# Mutational analysis of a nanobody designed against EspC

The target was the excreted virulence factor EspC (Type VII ESX diderm) from Amycolatopsis.

Target sequence: MSDIEVALEALRSDAGTWDLAADNLNQARGIVAPLELGPREVMSYAAARGFDRRYNDMRAKLDSLLAQGAENFRGIAGSLLNGAAIYEQAEADHASHLGKLDGH

Starting nanobody, numbered sequentially rather than by an antibody scheme: QVQLVEYGGGSVQAGGYLRLSCVASGSISSIVLTGWYRQAPGKERELVASILRSGYTNYADSVKGRFTISRDNAKNTVYLQMNSLKPEDTAVYYCAATGLGEHKGTYWGQGTQVTVSS

This is the structural model for those sequences.
């Protein structure tokens, strides 16, 4: 395997790692989503002080940060894969014989 | 192992639209990225739009808001809807797919010409 092929495999592997990290962040959003509180789910004293509203605001901000992180990680993965594709195409231009069959 | 066939290229007036299709066949289960790239005469090939297996899309700044990439997994087809076309969009458009593992590497279509007249 050439040094270029090793580097391209590393870029693709790194992209896979970033994409998996994005999956993990989105999975965490699935844990956060059902944790919304209503007034009846907190004690009356806490509801009177707006605990449910402040808690739900923090939950919404956390969900937004997780979503933003996942989106960023997928962008990194895409950039690595797109870069590998362009670089690989440039290297292949010198070596390619179009469509010949090895009938021999 | 992966074959890509582009459809939908042609000539159109500025402000017009085209829809490109890229149909994939062969050993496609390992594909993690599919996208459209373009190359104008005398220029380097550049990304236009790409879509990850996860559905995440990426666009060149020059086409944001005008082009849309989408995928139909049942037909193994990736589309590029090109709206509000400009003469600067004139190029050969290539479909490409990147695989991991056993079928690693990037597979390219033969390209389809898009010409936008002013």
């Amino acid at each position: 395997m050439s040094d270029i092929e090793v580097a391209l495999e590393a870029l693709r592997s790194d992209a896979g790692t970033w994409d998996l990290a994005a999956d993990n962040l989105n999975q965490a959003r699935g844990i956060v989503a059902p944790l919304e509180l209503g007034p009846r789910e907190v004690m009356s004293y806490a509801a009177a002080r707006g605990f449910d509203r402040r808690y739900n605001d923090m939950r919404a901000k956390l969900d937004s940060l997780l979503a933003q992180g996942a989106e960023n990680f997928r962008g990194i993965a895409g950039s690595l894969l797109n870069g590998a594709a362009i670089y690989e195409q440039a290297e292949a231009d010198h070596a390619s014989h179009l469509g010949k069959l090895d009938g021999h | 192992q992966v074959q890509l066939v582009e459809y939908g290229g042609g000539s159109v007036q500025a402000g017009g639209y085209l829809r490109l299709s890229c149909v994939a066949s062969g050993s496609i289960s390992s594909i993690v990225l599919t996208g459209w790239y373009r190359q104008a005469p005398g220029k380097e090939r550049e990304l236009v739009a790409s879509i990850l297996r996860s559905g995440y899309t990426n666009y060149a700044d020059s086409v944001k808001g005008r082009f849309t990439i989408s995928r139909d997994n049942a037909k193994n087809t990736v589309y590029l809807q090109m709206n509000s076309l400009k003469p600067e969009d004139t190029a050969v458009y290539y479909c490409a797919a990147t695989g991991l593992g056993e079928h690693k590497g990037t597979y390219w279509g033969q390209g389809t010409q898009v010409t936008v007249s002013s």

All structures and binding outcomes were computational estimates, and none was measured.

1. The first mutant carried V32I, which appeared in the model to enhance binding. In CDR1, valine had only grazed target L81, whereas isoleucine rested against it. The extra carbon probably closed a small gap between two hydrophobic side chains. This mutant became the running best.

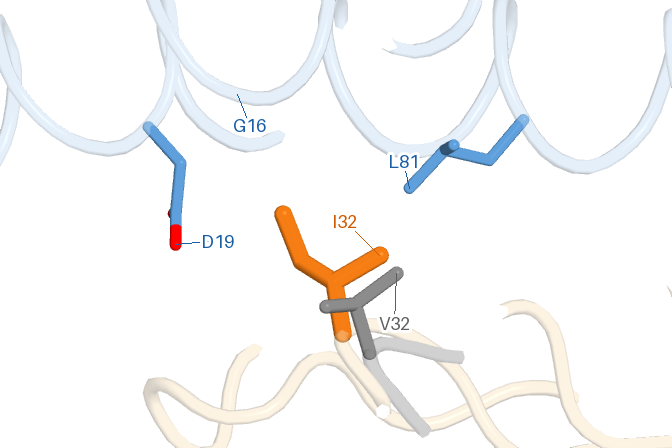
V32I beside target G16, D19 and L81, with the old side chain in gray, the new one in orange and target residues in blue. These views use one predicted model apiece and draw its polar contacts as dashes; the text follows the consensus of the predictions, so the two can differ.

2. For the S54D mutant, the prediction was weaker binding. The CDR2 serine had hydrogen-bonded to target D19 and R74. Aspartate formed a salt bridge with R74 but brought its negative charge close to target D19 and D23, and that repulsion may have outweighed the new attraction. S54 was retained.

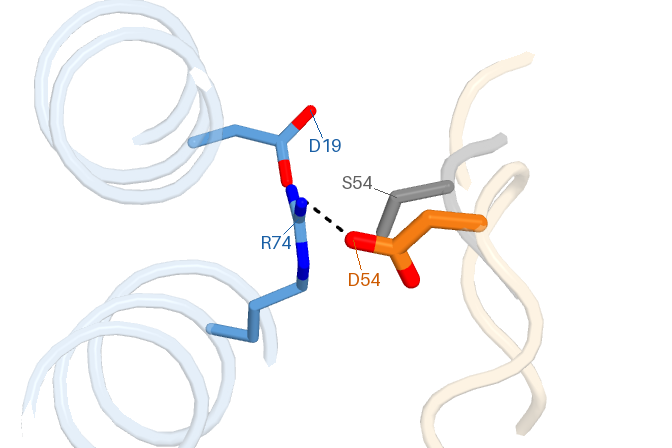
S54D with target D19 and R74.

3. Given G105Y, the mutant was expected to fall far short of the running best. The CDR3 glycine had made glancing contact with target R12 and E88, and with tyrosine the nanobody could not be placed reliably. The ring may have lacked room, or the loop may have needed glycine's flexibility. G105 was kept.

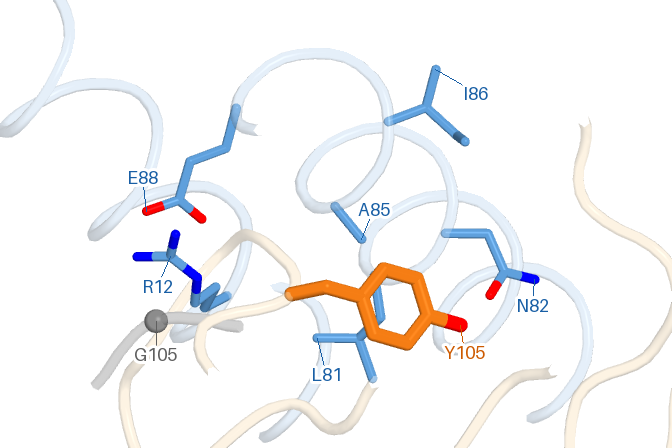
The G105Y mutant laid onto the earlier design's pose, with target R12, L81, N82, A85, I86 and E88.

4. By the model's reckoning, the mutant combining L33P and S54D was a far weaker binder than the running best. Binder L33 in CDR1 had leaned on target L81, and binder S54 had bonded to target D19 and R74, but the mutant gave no dependable complex. Because S54D alone had cost less, proline probably added to the damage, perhaps by distorting the backbone. Neither mutation was kept.

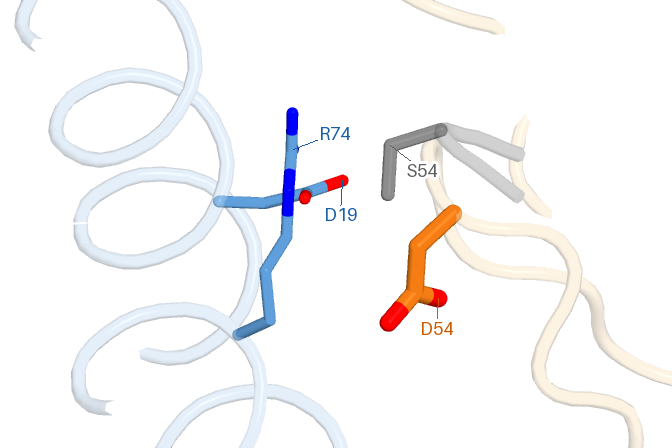
The S54D mutation of the double mutant, near target D19 and R74.

5. N58Q and T98V were examined together, and the predicted effect was enhanced binding. In CDR2, asparagine had only brushed target N82, whereas the longer glutamine hydrogen-bonded to the backbone of target G75 and lay against G78. In CDR3, valine preserved threonine's contact with target R12 while replacing a hydroxyl with a methyl group. Either the added reach or the added hydrophobicity could have helped, and both mutations entered the running best.

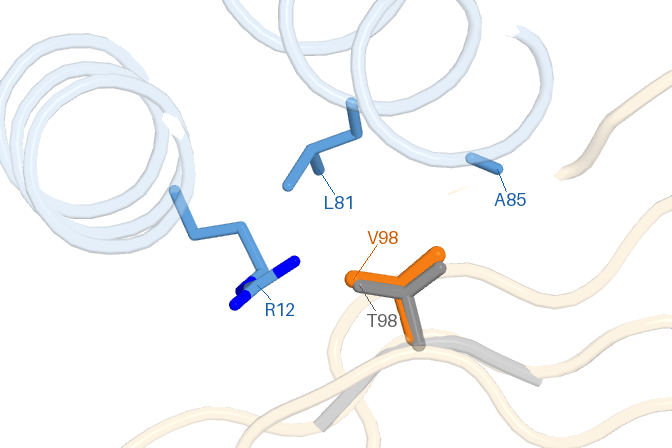
T98V with target R12, L81 and A85.

6. Modeled next were Q58E and K104Y, which together appeared to impair binding. Glutamate, lacking glutamine's amide donor, lost the bond to the backbone of target G75. In CDR3, tyrosine gave up lysine's salt bridge with target E9 and only skimmed E9 and R12. Either lost polar interaction could have explained the decline, and the pair was discarded.

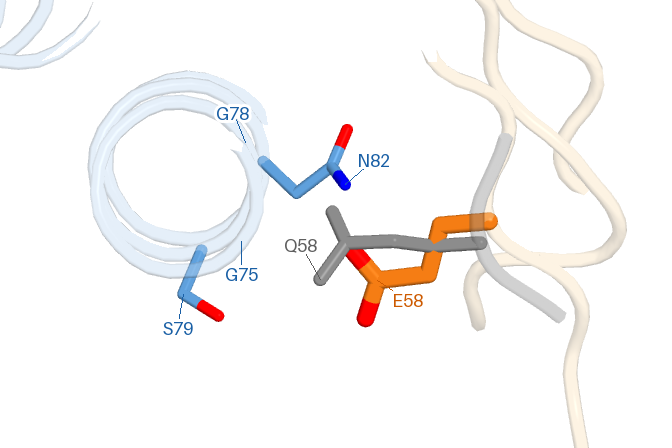
Q58E with target G75, G78, S79 and N82.

7. For the mutant with L33G and S54G, the prediction was much weaker binding. The glycines left little contact with target L81 and no lasting contact with target R74, respectively. Hydrogen bonds from binder S50 to target N82 and from binder Q58 to the target G75 backbone also disappeared, suggesting that the surrounding interface had loosened. The running best was unchanged.

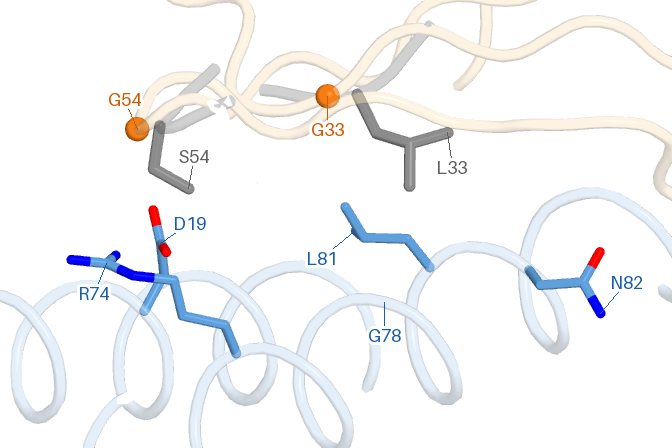
L33G and S54G with target D19, R74, G78, L81 and N82.

8. Given V98Y, binding was expected to fall well below that of the running best. Valine had sat against target R12, but no trustworthy arrangement emerged with tyrosine. A large aromatic ring plausibly exceeded the space available, although there were no contacts to confirm this. The mutation was dropped.

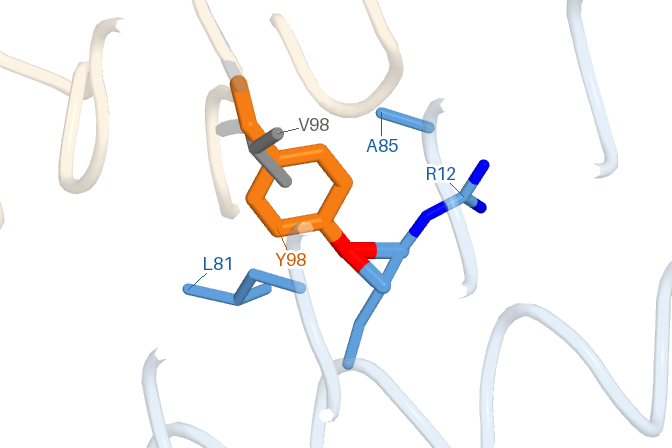
V98Y with target R12, L81 and A85.

9. The model judged the L52N mutant a far weaker binder than the running best. The CDR2 leucine had rested on target R74, whereas asparagine hydrogen-bonded to target D19. Further bonds appeared from binder Q58 to target N82 and from binder W108 to target Q89. Nonpolar contact with the long arginine side chain thus seemed to be worth more than these added hydrogen bonds, and L52 stayed.

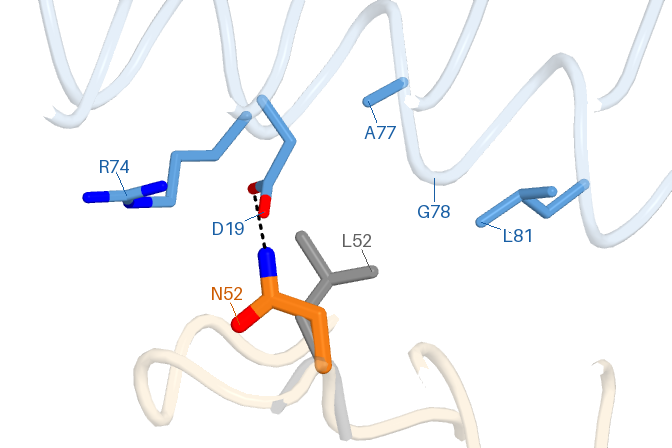
L52N with target D19, R74, A77, G78 and L81.

10. I32L and Q58Y were examined as a pair, with reduced binding as the predicted result. Leucine still met target L81, but tyrosine lost the backbone bond to target G75 and the contact with G78, only grazing S79 and N82. Binder S54 gained a bond to target D19, and binder L100 a contact with target S13. The lost glutamine interactions offered one explanation, though leucine's different branching could also have mattered. Neither mutation was adopted.

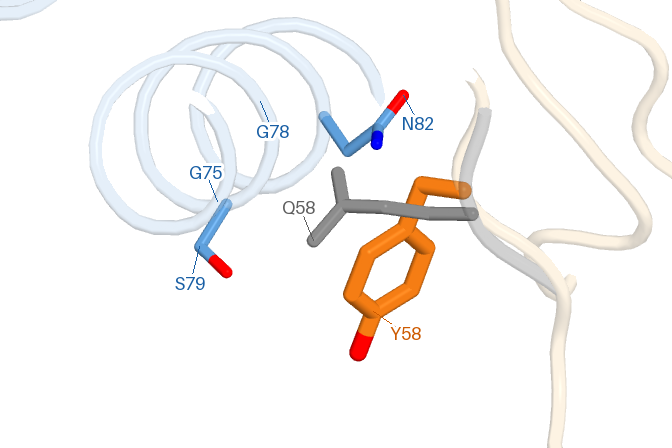
Q58Y with target G75, G78, S79 and N82.

11. The mutation modeled in this case was T106M, and it appeared to weaken binding. Methionine maintained the CDR3 contact with target A85 but lost threonine's hydrogen bond to target E88. New contacts from binder I32 to target D19 and from binder Y37 to target A85 apparently did not compensate. A small hydroxyl-bearing residue seemed better suited beside the glutamate, and T106 remained.

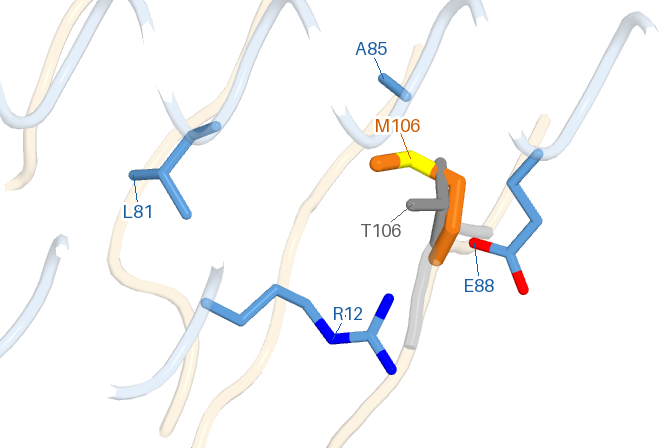
T106M with target R12, L81, A85 and E88.

12. For the mutant with R53S and V98I, predicted binding was about the same as for the running best. The CDR2 arginine had made no persistent target contact, and serine scarcely reached target D19. Isoleucine kept the contact with target R12 and added one with L81. The two effects may have been small or may have cancelled, and the running best stood.

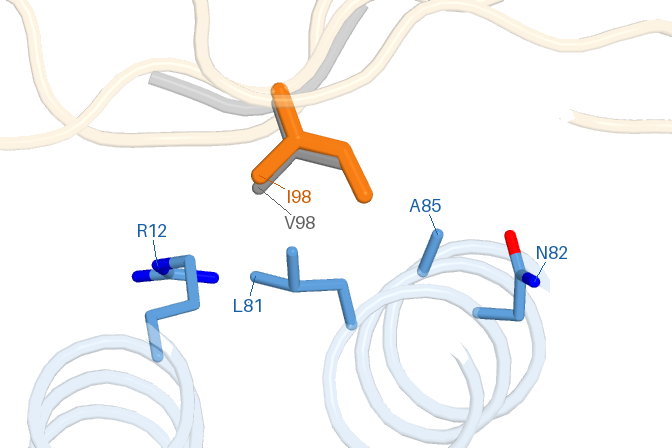
V98I with target R12, L81, N82 and A85.

13. Given V98I and K104N, the mutant was expected to surpass the running best. Isoleucine again spanned target R12 and L81. Asparagine surrendered lysine's salt bridge with target E9, but nestled against E9 and R12 and hydrogen-bonded to the E9 backbone, R12 and S13. This network was a plausible source of the gain, although neither mutation was tested alone. Both were carried forward.

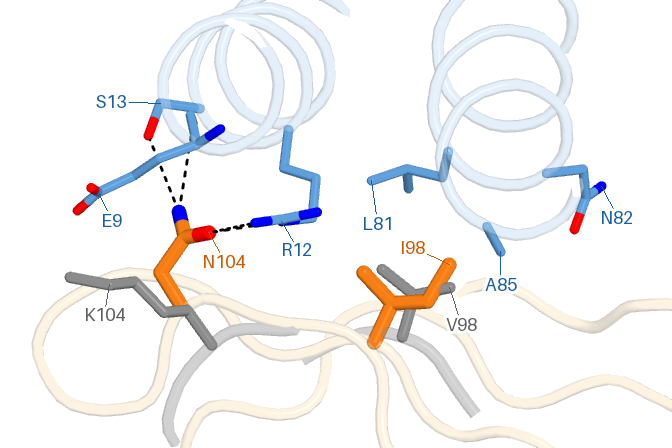
K104N and V98I with target E9, R12, S13, L81, N82 and A85.

14. By the model's estimate, S54I with L100R made a far weaker binder than the running best. Isoleucine stayed against target R74 but lost serine's hydrogen bond to it. In CDR3, arginine made only marginal contact with target R12, where leucine had fitted closely, perhaps because the like charges repelled. Binder N104 also lost its bonds to the target E9 backbone and S13. New contacts from binder Q58 and I98 to target S79 and A85, respectively, seemed insufficient, and both mutations were discarded.

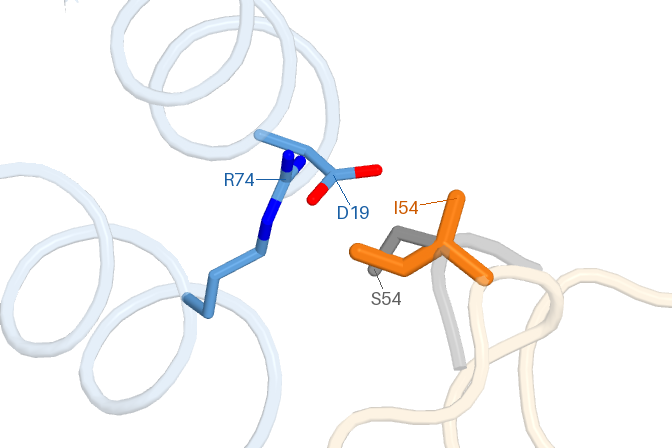
S54I with target D19 and R74.

15. L100G was examined alone, and the predicted effect was reduced binding. Removing the side chain abolished its contact with target R12, and binder N104 lost its bond to target S13. Leucine therefore seemed both to cover the arginine and to steady the neighboring part of CDR3, and it was retained.

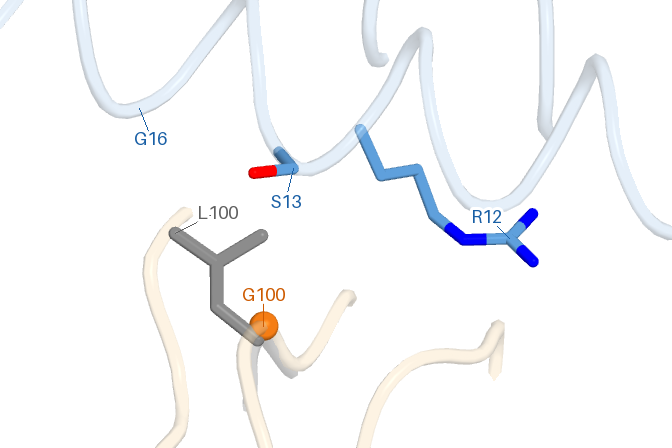
L100G with target R12, S13 and G16.

16. When S50R was modeled, it appeared to impair binding severely. The CDR2 serine had hydrogen-bonded to target N82, whereas the arginine mutant had no reliably predicted binding position. The long, charged side chain was probably too large for the site, and S50 was kept.

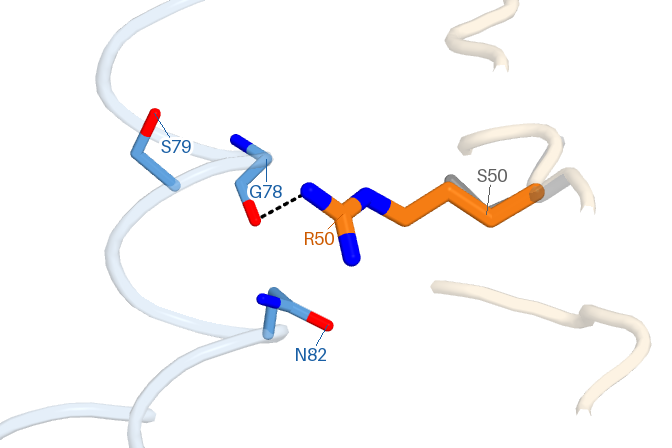
S50R with target G78, S79 and N82.

17. For the mutant with Q58N and N104K, which restored two starting residues, the prediction was weaker binding. The shorter amide at position 58 no longer bonded to the target G75 backbone or S79. Lysine touched target E9 without recovering its salt bridge, and asparagine's hydrogen bonds were gone. Although binder R45 gained contact with target I86, the polar losses together probably dominated. Q58 and N104 remained.

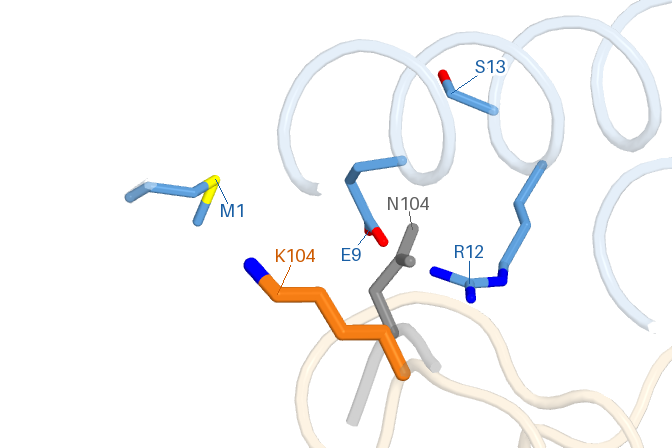
N104K with target M1, E9, R12 and S13.

18. Given S54Y and N104T, the mutant was expected to fall short of the running best. Tyrosine lay against target D23 and R74 without serine's hydrogen bond, while threonine bonded to target R12 but not to S13 or the E9 backbone. Target D19 gained a contact with binder I32 and a salt bridge with binder R53, which apparently did not offset these losses. Neither mutation was kept.

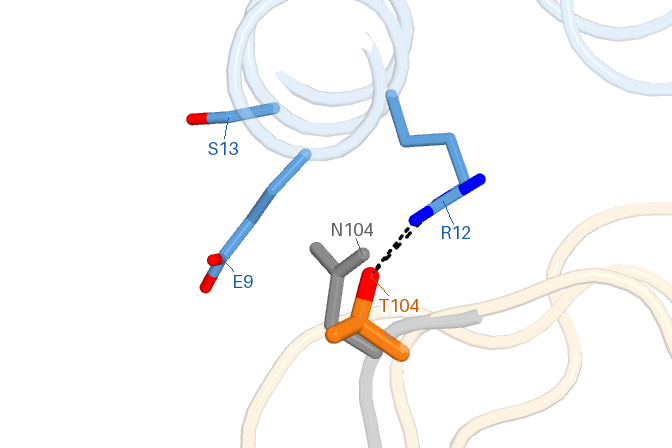
N104T with target E9, R12 and S13.

The best design overall was mutant 13, which carried V32I, N58Q, T98I (by way of valine) and K104N. It was predicted to bind far better than the starting nanobody, although its modeled interface was only moderately certain.

Final sequence: QVQLVEYGGGSVQAGGYLRLSCVASGSISSIILTGWYRQAPGKERELVASILRSGYTQYADSVKGRFTISRDNAKNTVYLQMNSLKPEDTAVYYCAAIGLGEHNGTYWGQGTQVTVSS

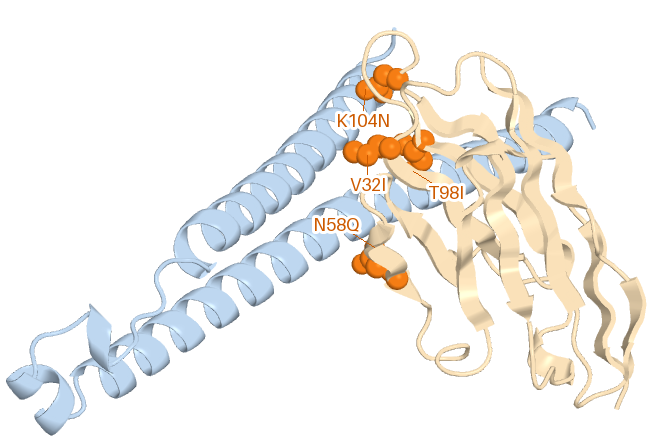
The final complex, with the target in pale blue, the binder in pale orange and side chains that differ from the start as orange spheres.

Taken together, the predictions favored medium-sized aliphatic side chains against the target's leucine and arginines: binder I32 and L33 on target L81, binder I98 between target L81 and R12, binder L100 on target R12, and binder L52 on target R74. Around these, they favored neutral hydrogen-bonding residues of suitable length. Binder Q58 reached target G75 and S79, and binder N104 engaged target E9, R12 and S13. Small hydroxyl residues suited binder positions 50, 54 and 106, beside target N82, R74 and A85, respectively. Binder Y56 and the framework residues Y37, R45, L47 and W108 also formed part of the interface but were never varied.

The predictions disfavored bulky replacements at binder positions 50, 98, 105 and 106, a negative charge at position 54 near target D19 and D23, and loss of the leucine at position 52 or 100. Double mutants that removed binder L33, Q58 or N104 also fared worse. An added salt bridge or hydrogen bond did not ensure a predicted gain, and the favored designs were those that preserved close nonpolar contact alongside their polar bonds.